# An antibody Fv against a lipocalin-like protein

The starting design is an antibody Fv set against the strands and loops of a lipocalin-like domain-containing protein from Bacteroidales.

Starting design: VH: QVQLVQSGAEVKKPGSSVKVSCKASGGTFFPGAISWVRQAPGQGLEWMGGIIVMLDLTNYAQKFQGRVTITADESTSTAYMELSSLRSEDTAVYYCARLDDGNFQLAFWGQGTLVTVSS VL: DIVMTQSPDSLAVSLGERATINCKSSQSVRVTFNGKNLLAWYQQKPGQPPKLLIYWADTLESGVPDRFSGSGSGTDFTLTISSLQAEDVAVYYCQQKDSSGRTFGQGTKVEIK

Target: MMKKCLCLIIYTIAFLSCTSKDGDWEPMEWEVDTSAYLKKDHIAVPESGGTYTLFCNNYATFWLSSVFEDGVQIETDSTVGSAAKGMWSSIEIRKNAMIVVISPNDGNLSRCLSVTPTAGDVFSSFIFNQKEKEN

Co-folded model of the target and the binder:
Amino acid sequence: MMKKCLCLIIYTIAFLSCTSKDGDWEPMEWEVDTSAYLKKDHIAVPESGGTYTLFCNNYATFWLSSVFEDGVQIETDSTVGSAAKGMWSSIEIRKNAMIVVISPNDGNLSRCLSVTPTAGDVFSSFIFNQKEKEN
Amino acid sequence: QVQLVQSGAEVKKPGSSVKVSCKASGGTFFPGAISWVRQAPGQGLEWMGGIIVMLDLTNYAQKFQGRVTITADESTSTAYMELSSLRSEDTAVYYCARLDDGNFQLAFWGQGTLVTVSS
Amino acid sequence: DIVMTQSPDSLAVSLGERATINCKSSQSVRVTFNGKNLLAWYQQKPGQPPKLLIYWADTLESGVPDRFSGSGSGTDFTLTISSLQAEDVAVYYCQQKDSSGRTFGQGTKVEIK
């Protein structure tokens, strides 16, 4: 009885996450676990950091076009751009998910992580603004 | 350093089809997007369509919808463009070009393939 | 469905002088809330494939001389060559990109006067 409801939910989620059809580059569509922090492509990050999982609903996978920590470019992995590790952040692409980990900010200056995921001829932009440690 | 090498020039009769190849060397073909752009003699550039190779997803300009088929073979790092029902106005140089993932523009171009359609 | 219109179609400029090419789109090419414009400029010399010069309307591609610059926003864009050199004789194309693909302007031929 509960198995039928679960199968319907799983099937519906999988159906809603279909890849783009032939003939059009649909814009990348995203869902975020912590929607309260996402305001027009900006995510507010507390001084303690956090882990942020962003799901792309309409492309089966994607890769990193660019990653910047305070304007400094972070090198992506050499083969597919599926991961990047900076001084205080890391990003990993797993299927349709982008997992962003931001370490605590022990400094007295706020800091910014800029991430551009892409599925080729389409892309998105996310900015993570992390608060400084207050004295 | 990415290089795109295209197949040689072709002469075709009206009503036939042509298939142009584009092989990547000296860099990664995958996962990038490949576009096909043509240029008739003395005329401007015309985008025909493209493919996102990793996802096997295509997009075609409306003008060519139904006549163009773009494919790719990751194992050989080769993309293909096939244009059917050829007419004299399809006489052009056909270019493949690879998108730069960093700026989303066509940064790497093949040498071009002249296709001549004549009776 | 976006139409890209360049002006002039042909331009003759003396060596060392300024060349200015205009590009108008029938619709805005702005792709983000913060004003980024997804517009590029290409140079094509006779017998050669096009070469990317400028992306995001105003950013020079690596290896492009700084005498080239791009400007504009929304629907109106300009490519400027501050001091024309002999090797700059070419046809120049603007190009927009959207979800339907890419559209080029008709091209502007730049010659030495």

All structures and changes in binding are computed, and none is confirmed by measurement. Binder residues carry H: (heavy) or L: (light), target residues have no prefix, and numbering is sequential along each chain.

CDR-H2 lies across Trp25, Tyr59, Thr61 and Trp63. In CDR-H3, H:Asp101 hydrogen-bonds to Trp63 and Ser65, while H:Phe104 rests on Ser65, Thr116, Thr118 and Phe123. The light chain also meets Phe123 and forms salt bridges to Asp121 through L:Lys97 and L:Arg102. Each candidate is made from the best design so far, called the reference.

## 1. H:Leu57Lys, L:Phe33Ile

Per the model, this pair probably enhances recognition of the target, and it becomes the reference. H:Lys57 keeps the leucine's contact with Tyr59. L:Ile33 reaches Phe123, Ser124 and Ser125, where the phenylalanine had no stable partner. The added packing may explain the gain, though neither mutation is tested alone.

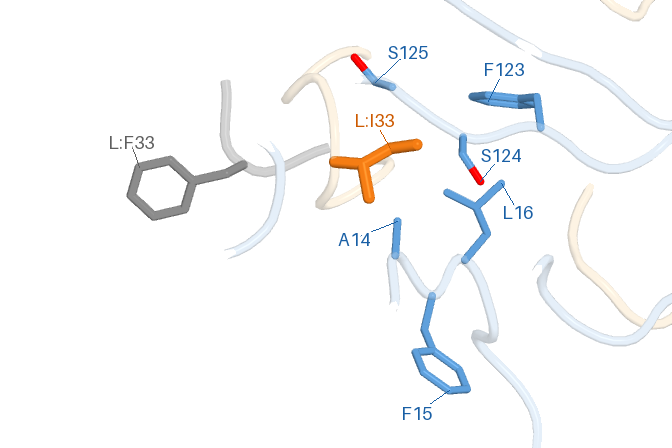
L:Phe33Ile near Phe123, Ser124 and Ser125, with the old binder overlaid on the new pose (old side chain gray, new orange, target blue). Only one of the repeated predictions is pictured each time, with dashes for its possible hydrogen bonds; some don't hold up in repeat predictions, and the text doesn't count them.

## 2. H:Thr28Ile, H:Phe104Tyr, L:Ile33Phe, L:Leu39Val

This candidate is predicted to be a far weaker binder than the reference. It cannot be placed reliably, so its contacts are unknown. The hydroxyl of H:Tyr104 may crowd the surface around Thr118, and reverting L:Ile33 may forfeit its packing.

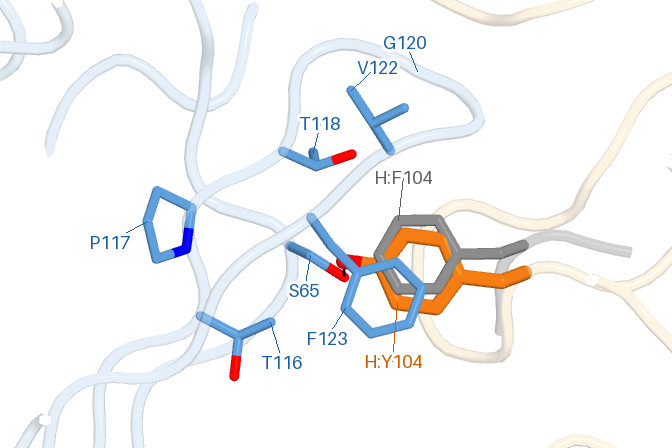
H:Phe104Tyr with Ser65, Thr116, Thr118 and Phe123.

## 3. H:Pro31Arg, H:Ala33Thr, H:Leu55Gln, L:Asn34His

Introducing these mutations raises predicted affinity, and all are kept. H:Gln55 retains Tyr59 and hydrogen-bonds to the backbones of Thr61 and Ala119, which a leucine side chain cannot do. H:Arg31 and H:Thr33 firm up marginal contacts with Trp63 and Asp121, respectively, and L:His34 meets Ile127. The binder also shifts, so credit cannot be divided.

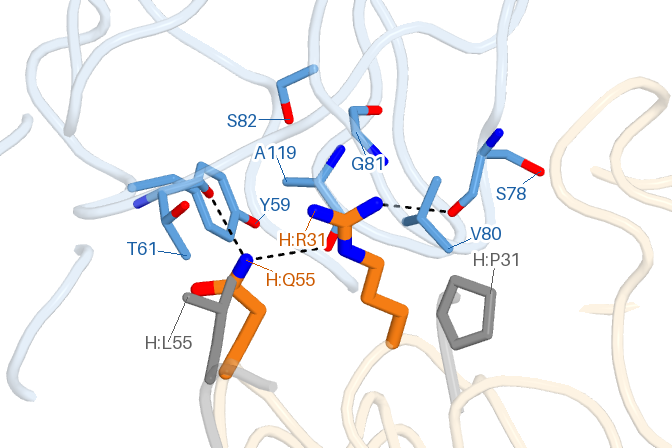
H:Leu55Gln and H:Pro31Arg with Tyr59, Thr61, Val80 and Ala119.

## 4. H:Gly102Arg

In computed binding, this mutation has the advantage over the reference and is carried forward. Both residues merely graze Ser65, so the contacts do not explain the gain.

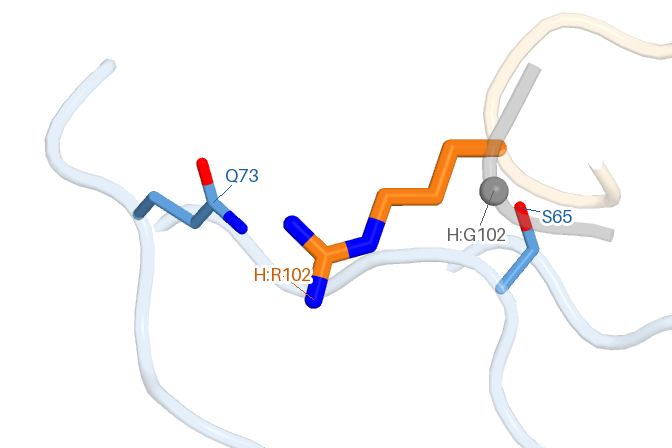
H:Gly102Arg with Ser65 and Gln73.

## 5. H:Arg31Lys, H:Asp101Glu

Relative to the reference, this pair seems to disfavor complex formation in the model. H:Lys31 keeps Trp63 but loses Val80 and the arginine's hydrogen bond to the Thr79 backbone. H:Glu101 preserves the aspartate's hydrogen bonds, while CDR-L1 loses contacts with Phe123 and His42. Both charges are conserved, suggesting that shape or reach matters.

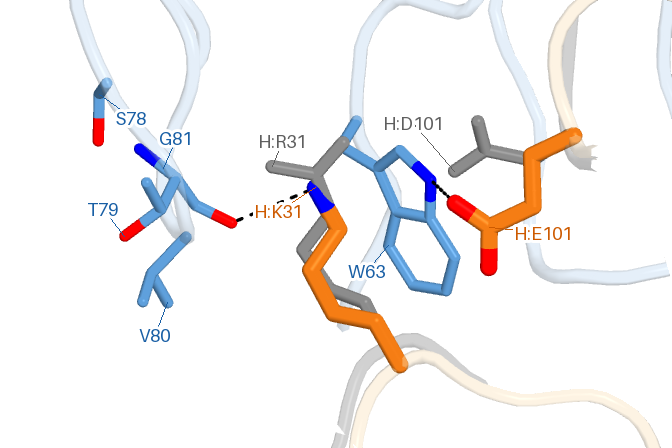
H:Arg31Lys and H:Asp101Glu with Trp63, Thr79 and Val80.

## 6. H:Gly32Ala, H:Asn103Ile, L:Val31Leu, L:Ser99Val

The model indicates that this set probably improves recognition, making it the new reference. The longer L:Leu31 reaches Phe123, L:Ile33 regains that ring, and L:His34 settles on Phe68. This packing may outweigh lost hydrogen bonds from the L:Ser99 backbone to Trp25 and from H:Arg31 to Thr79. Neither mutated heavy-chain residue makes lasting contact.

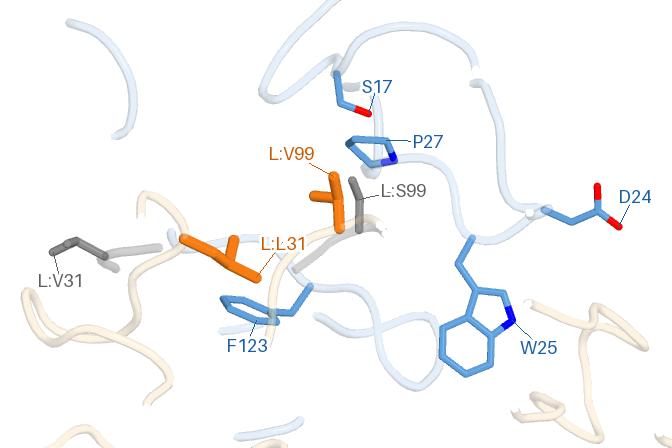
L:Ser99Val and L:Val31Leu with Trp25, Pro27 and Phe123.

## 7. H:Thr33Leu, H:Gly50Phe, H:Arg102Asn, H:Phe104Asn

These mutations are expected to give a much weaker binder. No dependable structure emerges. Possible causes include losing the H:Phe104 ring from Thr118 and Phe123, removing the favorable H:Arg102, and adding bulk beside Trp25.

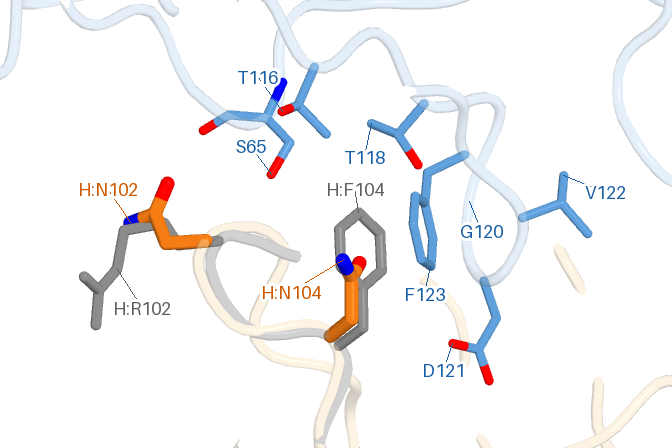
H:Phe104Asn and H:Arg102Asn overlaid on the earlier pose, with Ser65, Thr118 and Phe123.

## 8. H:Arg31Pro, H:Gln55Leu, L:Leu31Val, L:His34Asn

Restoring these starting residues lowers predicted affinity. H:Pro31 still meets Trp63 and L:Val31 still meets Phe123, but H:Leu55 loses both hydrogen bonds to the target backbone, and L:Asn34 leaves Phe68. This supports a role for the glutamine without isolating it.

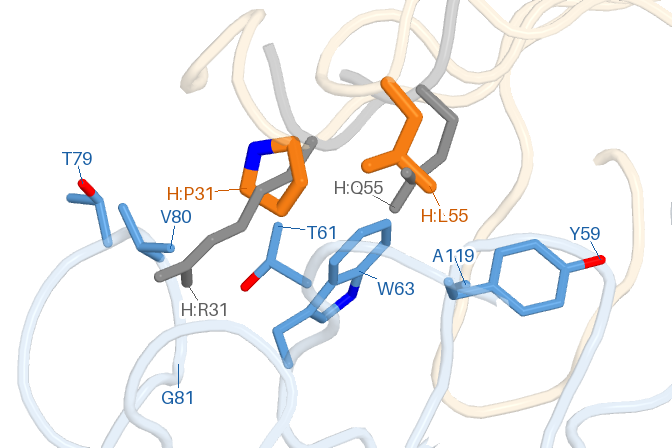
H:Gln55Leu and H:Arg31Pro with Tyr59, Thr61, Trp63 and Ala119.

## 9. H:Phe104Ser, L:Arg102Ile

Against this pair, the reference holds a large advantage in modelled binding. In a shifted pose, H:Ser104 keeps Phe123 and hydrogen-bonds to Asp121 but gives up Ser65 and Thr118. L:Ile102 loses the salt bridge to Asp121. The new hydrogen bond apparently cannot replace both ring packing and charge pairing.

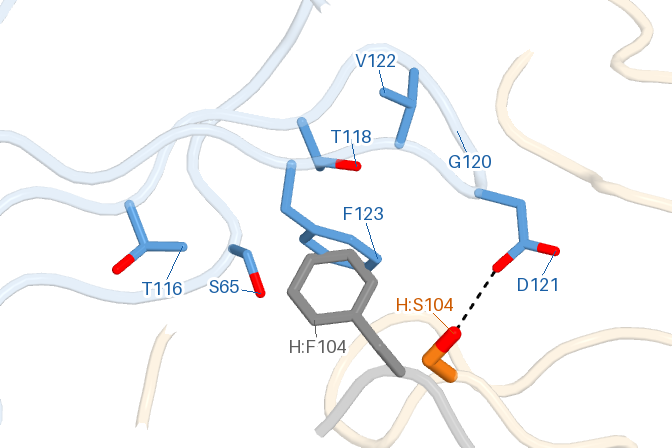
H:Phe104Ser with Ser65, Thr118, Asp121 and Phe123.

## 10. H:Arg31Lys

In the prediction, this mutation seems to leave complex formation about unchanged, and the reference stays. Lysine keeps Trp63 and adds packing and a hydrogen bond at Val80. This hints that H:Asp101Glu was the liability in candidate 5, although the arginine then had a Thr79 bond to lose.

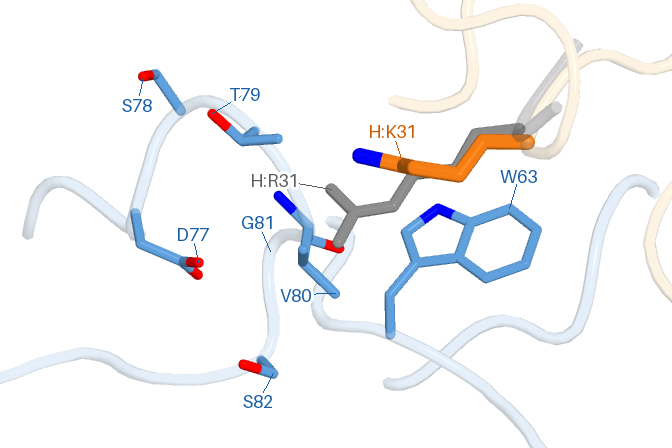
H:Arg31Lys with Trp63, Thr79 and Val80.

## 11. H:Thr28His, H:Ile51Leu, H:Ile52Phe, H:Phe104Thr

Per the model, this set probably impairs recognition severely. H:Phe52 leaves Trp25 for Trp63 and Ala119, while H:Gln55 loses Ala119, perhaps displaced by the ring. H:Thr104 retains only Phe123. Positions H:28 and H:51 make little or no contact before or after.

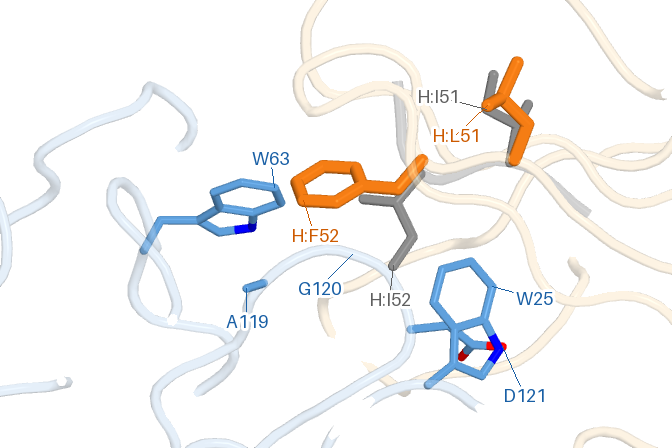
H:Ile52Phe and H:Ile51Leu with Trp25, Trp63, Ala119 and Gly120.

## 12. H:Gly50Asp, L:Leu38Met

This candidate is a far weaker binder by prediction, and its placement is uncertain. Aspartate may bring an unwelcome charge beside Trp25, or the flexible methionine may support Phe123 less well than leucine does.

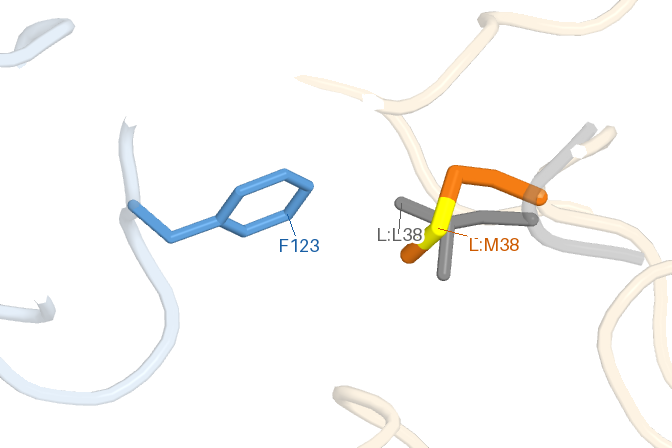
L:Leu38Met overlaid on the earlier pose, beside Phe123.

## 13. H:Ile52Trp, H:Lys57Asn, H:Asn59Phe, L:His34Met

Introducing these mutations sharply lowers computed affinity. As in candidate 11, an aromatic ring at H:52 trades Trp25 for Trp63 and Ala119, and H:Gln55 loses Ala119, again suggesting crowding. H:Asn57 loses Tyr59 and the backbone bond to Trp25, H:Phe59 exchanges Gly23 for Asp24, and L:Met34 leaves Phe68.

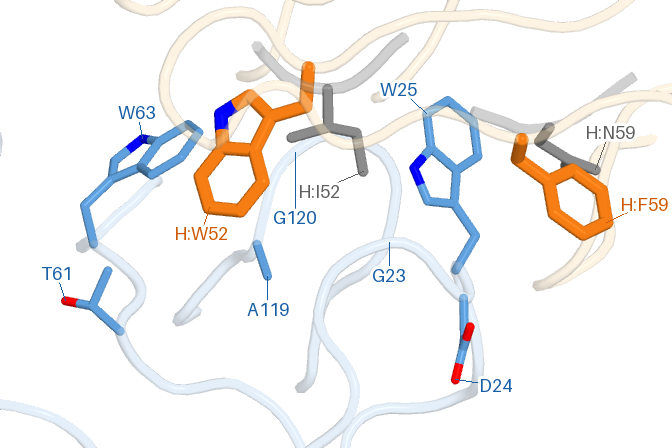
H:Ile52Trp and H:Asn59Phe with Asp24, Trp25, Trp63 and Ala119.

## 14. H:Asp101Glu, L:His34Tyr

Predicted binding strongly favors the reference over this pair. H:Glu101 keeps its backbone bond to Ser65 but loses the bond to Trp63. L:Tyr34 leaves Phe68 and only brushes Thr116 and Ser125. Glutamate may be too long here, though neither of its appearances isolates it.

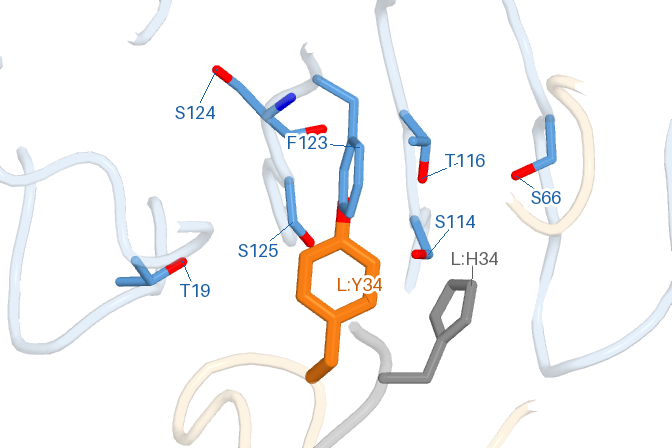
L:His34Tyr with Thr116, Phe123 and Ser125.

## 15. H:Gly50Ser, H:Thr58Ala

This pair seems to leave modelled complex formation essentially unaffected and is not kept. Both positions remain at the fringe of Trp25, with some packing rearranged elsewhere. A small, neutral serine apparently fits at H:50.

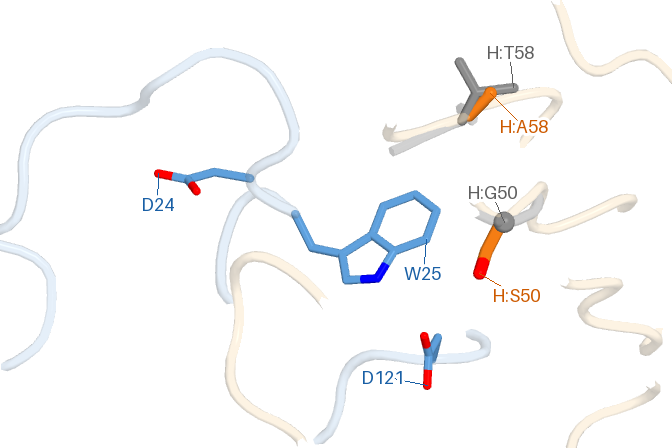
H:Thr58Ala and H:Gly50Ser with Asp24, Trp25 and Asp121.

## 16. H:Thr28Ile

According to the model, this mutation probably leaves recognition intact, and the reference stands. Threonine has no stable contact and isoleucine only skims Ser78. The loss in candidate 2 therefore likely comes from its other mutations.

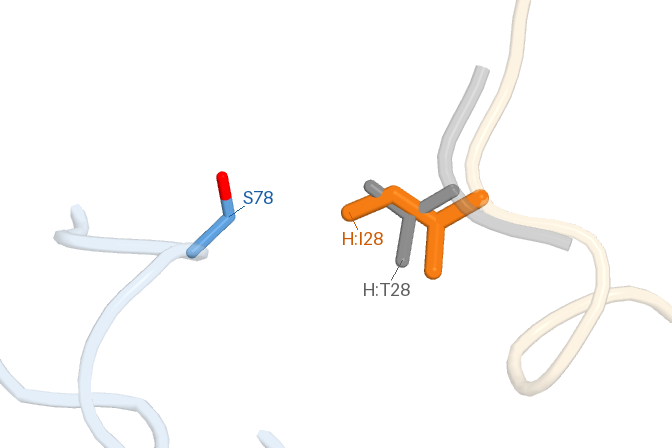
H:Thr28Ile beside Ser78.

## 17. H:Leu99Gln

This single mutation is predicted to make a much weaker binder. Glutamine keeps the contact with Asp121 and adds a hydrogen bond to the Gly120 backbone, but L:Lys97 loses its packing on Asp121. Burying a polar amide may cost more than the new bond returns.

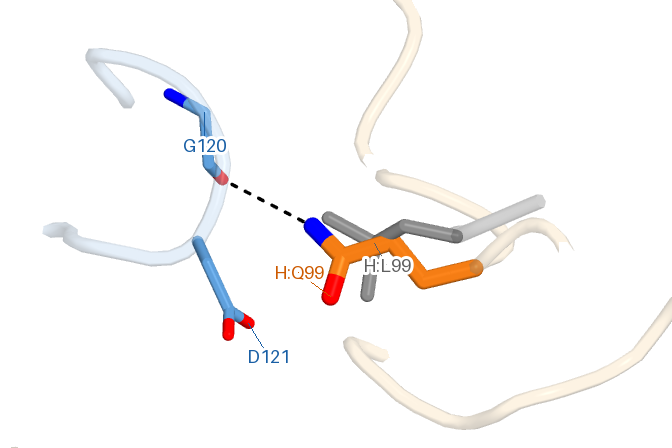
H:Leu99Gln with Gly120 and Asp121.

## What the target wants

Candidate 6, which inherits the mutations of candidates 1, 3 and 4, is the best overall. It is predicted to bind far better than the start, with a confidently modelled interface.

Final design: VH: QVQLVQSGAEVKKPGSSVKVSCKASGGTFFRATISWVRQAPGQGLEWMGGIIVMQDKTNYAQKFQGRVTITADESTSTAYMELSSLRSEDTAVYYCARLDDRIFQLAFWGQGTLVTVSS VL: DIVMTQSPDSLAVSLGERATINCKSSQSVRLTIHGKNLLAWYQQKPGQPPKLLIYWADTLESGVPDRFSGSGSGTDFTLTISSLQAEDVAVYYCQQKDVSGRTFGQGTKVEIK

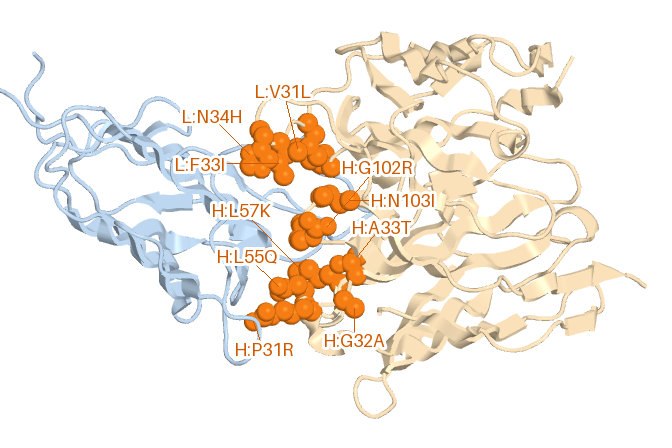
The final complex, with the target pale blue, the binder pale orange and side chains that differ from the start as orange spheres.

The predictions favor hydrophobic side chains around Phe123: H:Phe104, L:Leu31, L:Ile33 and L:Leu38, with L:His34 on Phe68. At Asp121 they favor the positive charges of L:Lys97 and L:Arg102 alongside nonpolar H:Leu99. Hydrogen bonds come from an amide at H:55 to the target backbone and from a short acid at H:101 to Trp63. Arginine is preferred over glycine at H:102, while arginine or lysine serves at H:31.

They argue against glutamine at H:99 and, less certainly because these mutations come in groups, against replacing H:Phe104 or L:Arg102, lengthening H:Asp101, placing aromatic rings at H:52, or putting bulky or charged residues at H:50.